# Fitting a minibinder to 6-carboxy-5,6,7,8-tetrahydropterin synthase

A surface that mixes small nonpolar side chains with arginines poses a chemical problem: a binder must cover the nonpolar atoms without leaving nearby charges deprived of water or partners. A 78-residue minibinder faced such a site on bacterial 6-carboxy-5,6,7,8-tetrahydropterin synthase. All structures here were computed, so every effect on binding is a prediction rather than a measurement.

Target sequence: MPRTATIDLFKESMKFSAGHFTIFSATERENLHGHNFTLRVRITGVVDDNGMLFDYRATKRRLIALCAAWNETLLLPERSPHLRLDTSDPAEVRARFGDELLRFLPRDVTLLPVVNVTLEELSRLIGERLAVDPEVGGDPTILAMVVEVASGPGQRIAWRWSRAGEGP

Starting binder: DESRVLSEFFDLAAEIADEIGDEEEYRQLWRAFFEVEDRFREAVRRGGNINVEVTIGPFEFVYTSDEGVRAEIRRRRR

Predicted starting complex, target first:
Amino acid sequence: MPRTATIDLFKESMKFSAGHFTIFSATERENLHGHNFTLRVRITGVVDDNGMLFDYRATKRRLIALCAAWNETLLLPERSPHLRLDTSDPAEVRARFGDELLRFLPRDVTLLPVVNVTLEELSRLIGERLAVDPEVGGDPTILAMVVEVASGPGQRIAWRWSRAGEGP
Amino acid sequence: DESRVLSEFFDLAAEIADEIGDEEEYRQLWRAFFEVEDRFREAVRRGGNINVEVTIGPFEFVYTSDEGVRAEIRRRRR
Repeated sequence: MPRTATIDLFKESMKFSAGHFTIFSATERENLHGHNFTLRVRITGVVDDNGMLFDYRATKRRLIALCAAWNETLLLPERSPHLRLDTSDPAEVRARFGDELLRFLPRDVTLLPVVNVTLEELSRLIGERLAVDPEVGGDPTILAMVVEVASGPGQRIAWRWSRAGEGP
Repeated sequence: DESRVLSEFFDLAAEIADEIGDEEEYRQLWRAFFEVEDRFREAVRRGGNINVEVTIGPFEFVYTSDEGVRAEIRRRRR
């Protein structure tokens, strides 16, 4: 088995404060609220003959940039069967849940291709993007990764991927 | 190819980000990048000629395949 090592990408800047609400059904959702989310990514790969892992500095920059993009916005799920989003008017984002209408300025909202804004979906979305990144999942020397999103000290969800198998 | 274009967008965005002191502009830049990335991946999946444009705040990301590969980020001064 080749020599392997794991880089743990966990920086103060890998965080985002964002609003959300979990949708439970066609008739039940949380009130809009927010969390200080944190991101931690561990990547395991082959150490080359020069004693080096892949160049993770670019990956770290990308993760910091992603956190900046989501920071100070309301995260809304584009793929929820219970939330109808309307962005046809460039001046506003409209979200309809049953008979409820929520309206936001576009600058305040980030739309995510997820079914629900949950730790499970956030960790999966970030992890799947890394899995198809040519510098990460597309690099054959990378064997596994764990993407962890937390909404506070008490709860966190880890999404796991390995090259020898399918991700979670 | 798809990965080359997205790497070009990221590298250009990163160079601009290094010069940004304003926190809101920094956030707008990266929001625009991740939106153009998503739209570009979807356009590649659909096939045909690709024309993608995203504008958020002073930042405009543009890609069109008709004139060869060209990735462009515009930043408004002042």

The binder initially met the target mainly through its second helix, with further contacts from its first. Each round applied substitutions to the best design so far, called the parent.

## Round 1: W30A

Substituting alanine for W30 in the binder's second helix was predicted to be severely damaging. The tryptophan had rested on target A65 and A69, whose small side chains leave room for a broad ring. Without it, the binder could not be placed reliably, suggesting that the starting interface depended on this cover. W30 was retained.

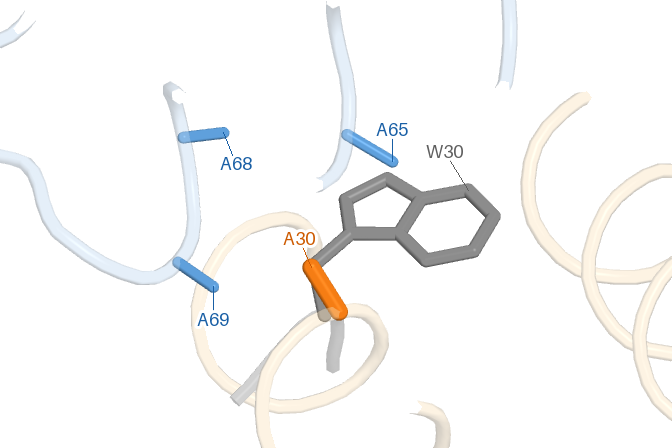
W30A near target A65, A68 and A69, with the old side chain gray, the new one orange and target residues blue. In every panel, a dashed line is a polar contact in that particular model; a bond that most other predictions lack is treated as absent in the text.

## Round 2: R31Q and F34W

The combination of R31Q and F34W ranked far worse and was discarded. Binder R31 had hydrogen-bonded to the backbone of target P106, R107 and V109, while binder F34 lay against target R62, A65, L66 and A69. No dependable complex emerged. Glutamine may have been too short or tryptophan too bulky, but their effects could not be separated.

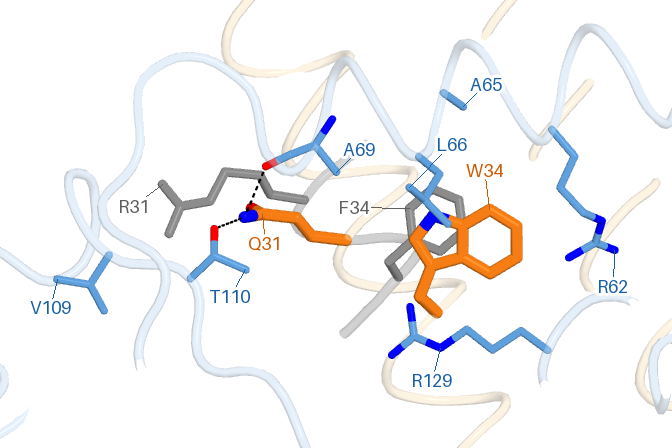
R31Q and F34W among target R62, A65, L66, A69, V109, T110 and R129.

## Round 3: S3P and R41Y

With S3P and R41Y, predicted affinity was much higher, and this design became the parent. Binder R41 had only grazed target V132, whereas Y41 settled against both V132 and R129. Binder E37 also gained a salt bridge to target R129, although binder R45 now sat near the like charge of target R79.

Replacing a positive side chain with an aromatic ring plausibly suited the neighborhood of a target arginine. However, proline kept serine's contact with target P134 and might have steadied the start of the first helix, so neither substitution earned sole credit.

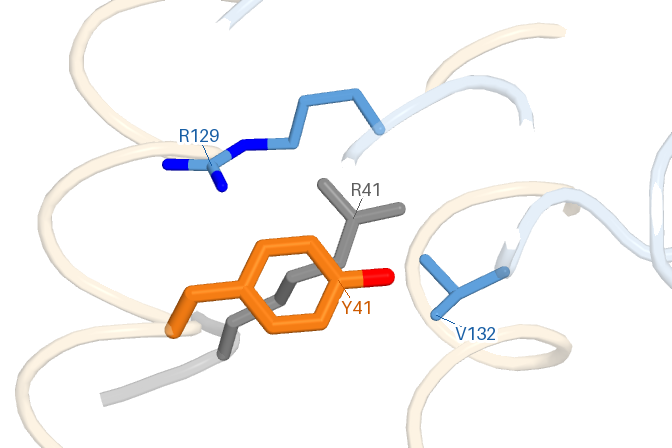
R41Y beside target R129 and V132.

## Round 4: F34L

F34L was expected to reduce affinity sharply. The binder's phenylalanine had fitted against the target helix around R62, A65 and L66, and the leucine variant had no trustworthy bound arrangement. Leucine is also nonpolar, so the ring's size and flat shape probably mattered. The parent kept F34.

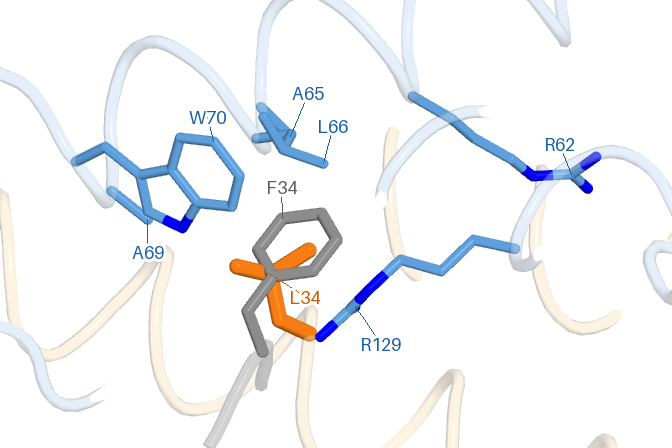
F34L facing target R62, A65, L66, A69, W70 and R129.

## Round 5: P3A and D38I

The predicted effect of P3A with D38I was negative, and neither was kept. Binder A3 still touched target P134, and binder I38 still touched target P113, but the aspartate's salt bridge to target R129 disappeared. Depriving that arginine of a polar partner was a plausible cost, though losing the proline could also have contributed.

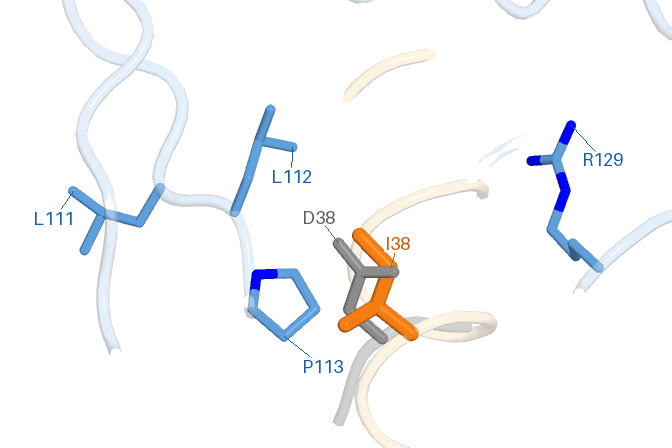
D38I near target L111, L112, P113 and R129.

## Round 6: L12R

L12R was predicted to be tolerated, ranking about level with the parent. Neither side chain at this first-helix position made a lasting target contact, which probably explained why so large a chemical change mattered so little. The parent stayed unchanged.

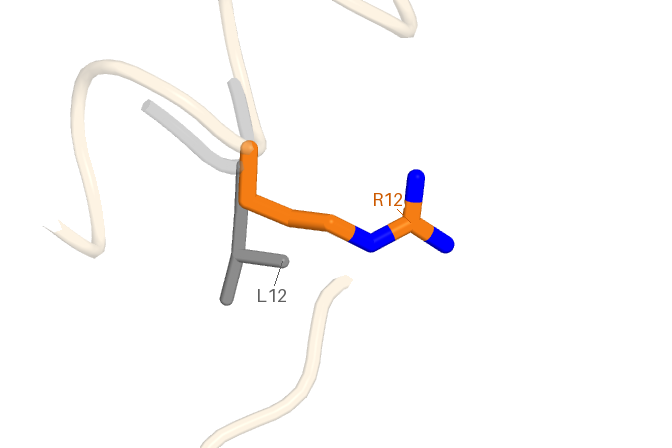
L12R, with no target residue close enough to be drawn.

## Round 7: D18L

Predicted affinity was much lower after D18L, so the aspartate stayed. In the parent, this first-helix residue formed a salt bridge with target R61, while leucine found no steady partner. The hydrogen bond from binder A14's backbone to target R61 also vanished, as did the bridge from binder E37 to target R129. The charge pair may therefore have helped position the wider interface.

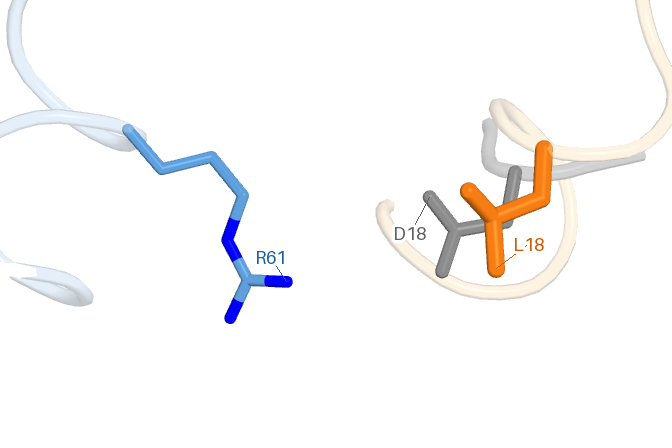
D18L beside target R61.

## Round 8: R27E and R45K

Together, R27E and R45K ranked far worse and were dropped. Binder R27 had hydrogen-bonded to the backbone of target N71, and binder R45 had been close to target R79. The variant's placement was too uncertain to interpret. Glutamate cannot replace arginine as a hydrogen-bond donor and might have been repelled by target E72, while lysine preserved the positive charge at position 45. Neither substitution was tested alone.

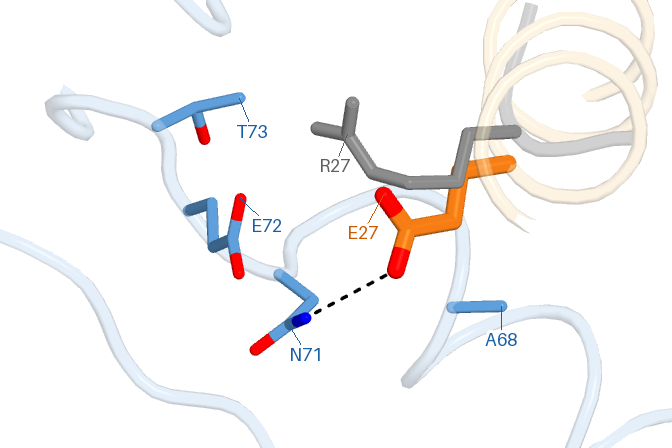
R27E near target A68, N71, E72 and T73.

## Round 9: D38N

D38N was predicted to be advantageous and was carried forward. The binder's asparagine maintained contact with target P113 and replaced the salt bridge to target R129 with a hydrogen bond. A neutral amide may have been cheaper to shield from water than a carboxylate, while still offering the polar partner that isoleucine could not. Neighboring binder E37 continued to supply a negative charge.

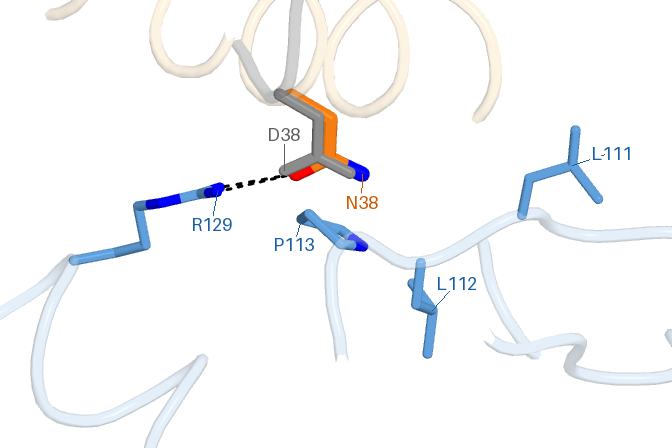
D38N alongside target L111, L112, P113 and R129.

## Round 10: R31K and V44A

Against the new parent, R31K with V44A ranked worse and was set aside. Binder K31 preserved the hydrogen bonds to the backbone of target P106, R107 and V109, but no longer nestled against R107. Binder position 44 had no persistent target contact in either form. The contacts pointed toward lysine as the cause, without excluding an effect of alanine on the binder's fold.

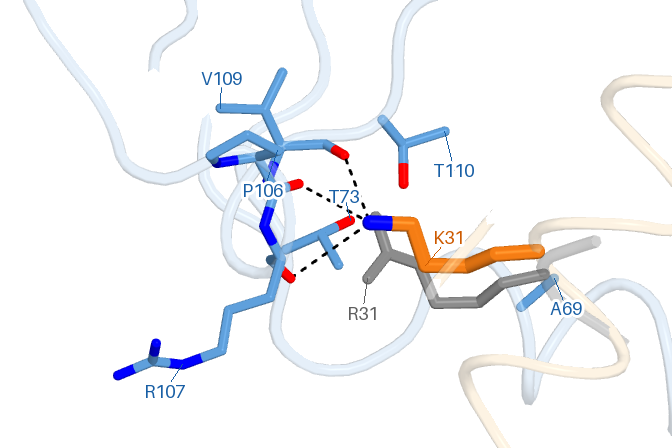
R31K among target A69, T73, P106, R107, V109 and T110.

## Round 11: E2I and W30A

E2I paired with W30A was expected to reduce affinity, and the parent stood. Binder position 2 made no consistent target contact before or after. Binder W30 had covered target A65, whereas A30 met A68 and A69. Nearby, binder R31 traded target R107 for T110, and binder F34 exchanged target R62 for W70 and T110, suggesting that the helix had shifted.

The predicted penalty was milder than in round 1, perhaps because this parent had more support elsewhere, although a role for E2I remained possible.

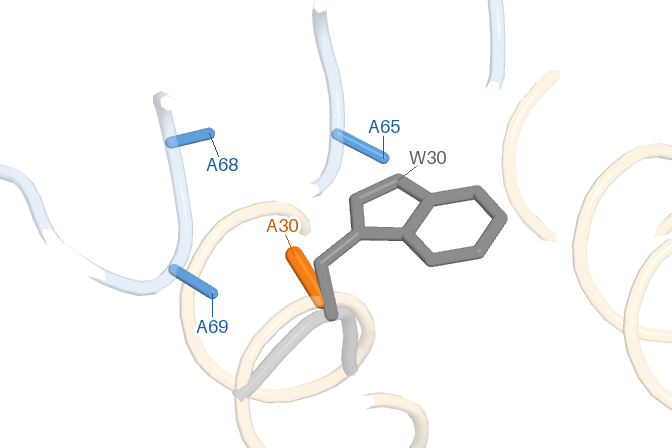
W30A opposite target A65, A68 and A69.

## Round 12: R31K

On its own, R31K had a negative predicted effect and was not adopted. Lysine again reached the target backbone, but lost arginine's packing against target A69 and R107. This showed that the decline did not require V44A. Arginine's broad, flat guanidinium group apparently offered a fit that charge and hydrogen bonding alone did not reproduce.

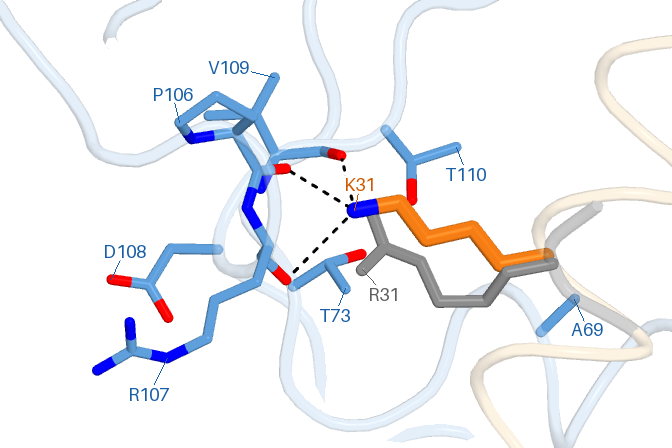
R31K beside target A69, T73 and the stretch from P106 to T110.

## Round 13: N38Y and E42M

The pair N38Y and E42M was predicted to be highly damaging and was rejected. Both original binder residues had touched target P113, with N38 hydrogen-bonding to target R129 and E42 forming a salt bridge to target R79. The variant yielded no convincing complex. Crowding by tyrosine, loss of the glutamate's charge, or both could have been responsible.

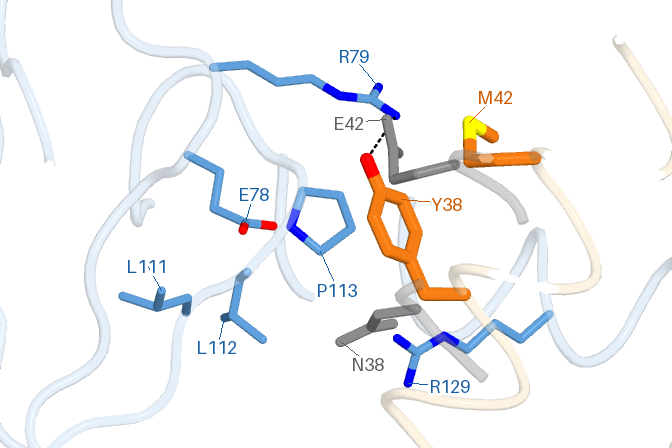
N38Y and E42M near target E78, R79, L111, L112, P113 and R129.

## Round 14: V62I

Predicted affinity was essentially unchanged by V62I. This residue in the binder's second strand had no regular contact with the target as either valine or isoleucine, so the extra carbon presumably had little to act on. Valine was retained.

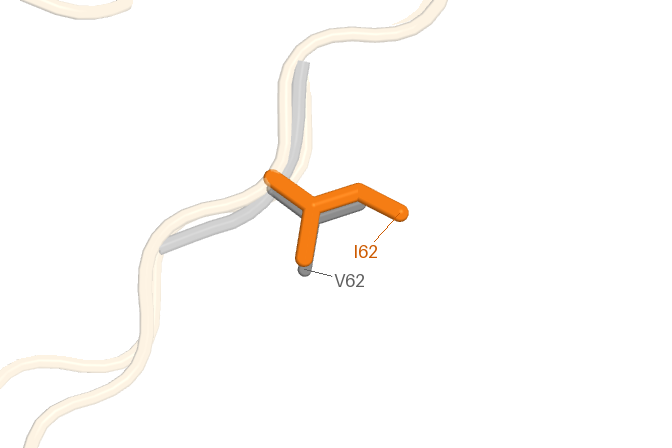
V62I in the binder, with no target residue near enough to show.

## Round 15: F10H

F10H ranked worse than the parent and was not kept. From the binder's first helix, F10 had leaned on target R61 and R62, but histidine reached only R62. The smaller, more polar ring probably covered the nonpolar portions of these arginines less well.

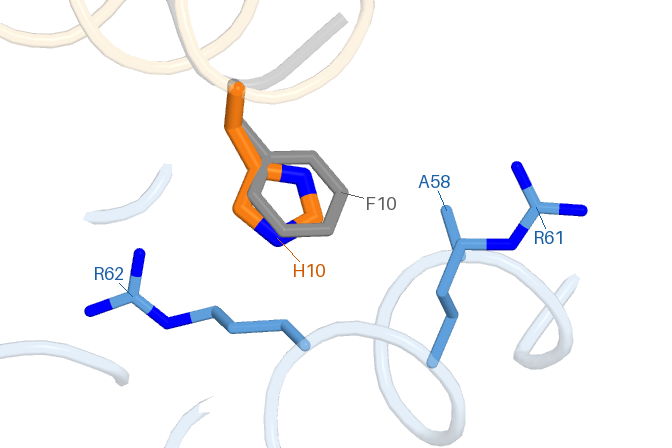
F10H facing target A58, R61 and R62.

## Round 16: P3A and F34L

Combining P3A with F34L had a strongly negative predicted effect, leaving the parent in place. Binder P3 had contacted target P134, and binder F34 had lain against target R62, A65 and L66. No reliable binding geometry was found. F34L alone had done the same in round 4, making it the likelier cause, while the effect of P3A remained unresolved.

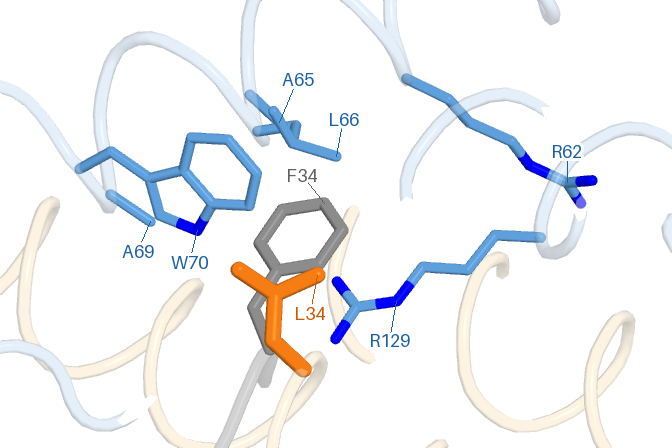
F34L amid target R62, A65, L66, A69, W70 and R129.

## The resulting design

The best design came from round 9. It carried S3P, D38N and R41Y, ranked far better than the start, and had a confidently modeled interface.

Final binder: DEPRVLSEFFDLAAEIADEIGDEEEYRQLWRAFFEVENRFYEAVRRGGNINVEVTIGPFEFVYTSDEGVRAEIRRRRR

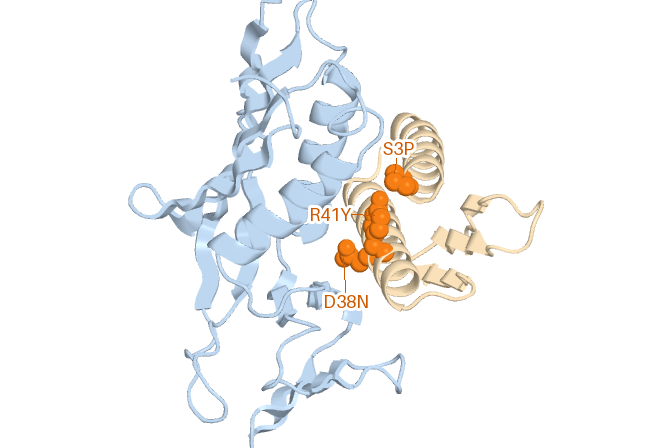
The whole final complex, with the target pale blue, the binder pale orange and side chains that differ from the start as orange spheres.

## What this target wants from a binder

The predictions favored aromatic cover for the target's alanine-rich helix, supplied by binder F10, W30 and F34. They also favored arginine at binder position 31, where it combined packing with hydrogen bonds to the target backbone, and an acidic residue at position 18 to pair with target R61.

Near target R129, the preferred arrangement was a small, neutral polar side chain at binder position 38, flanked by E37 and aromatic Y41. Support for binder P3, R27, Y41 and E42 came only from paired substitutions, and E37 was never varied.

The models argued against shrinking the aromatic side chains, stripping polar partners from target arginines, or treating lysine as equivalent to arginine. Substitutions away from the interface, at binder positions 12 and 62, offered no predicted gain.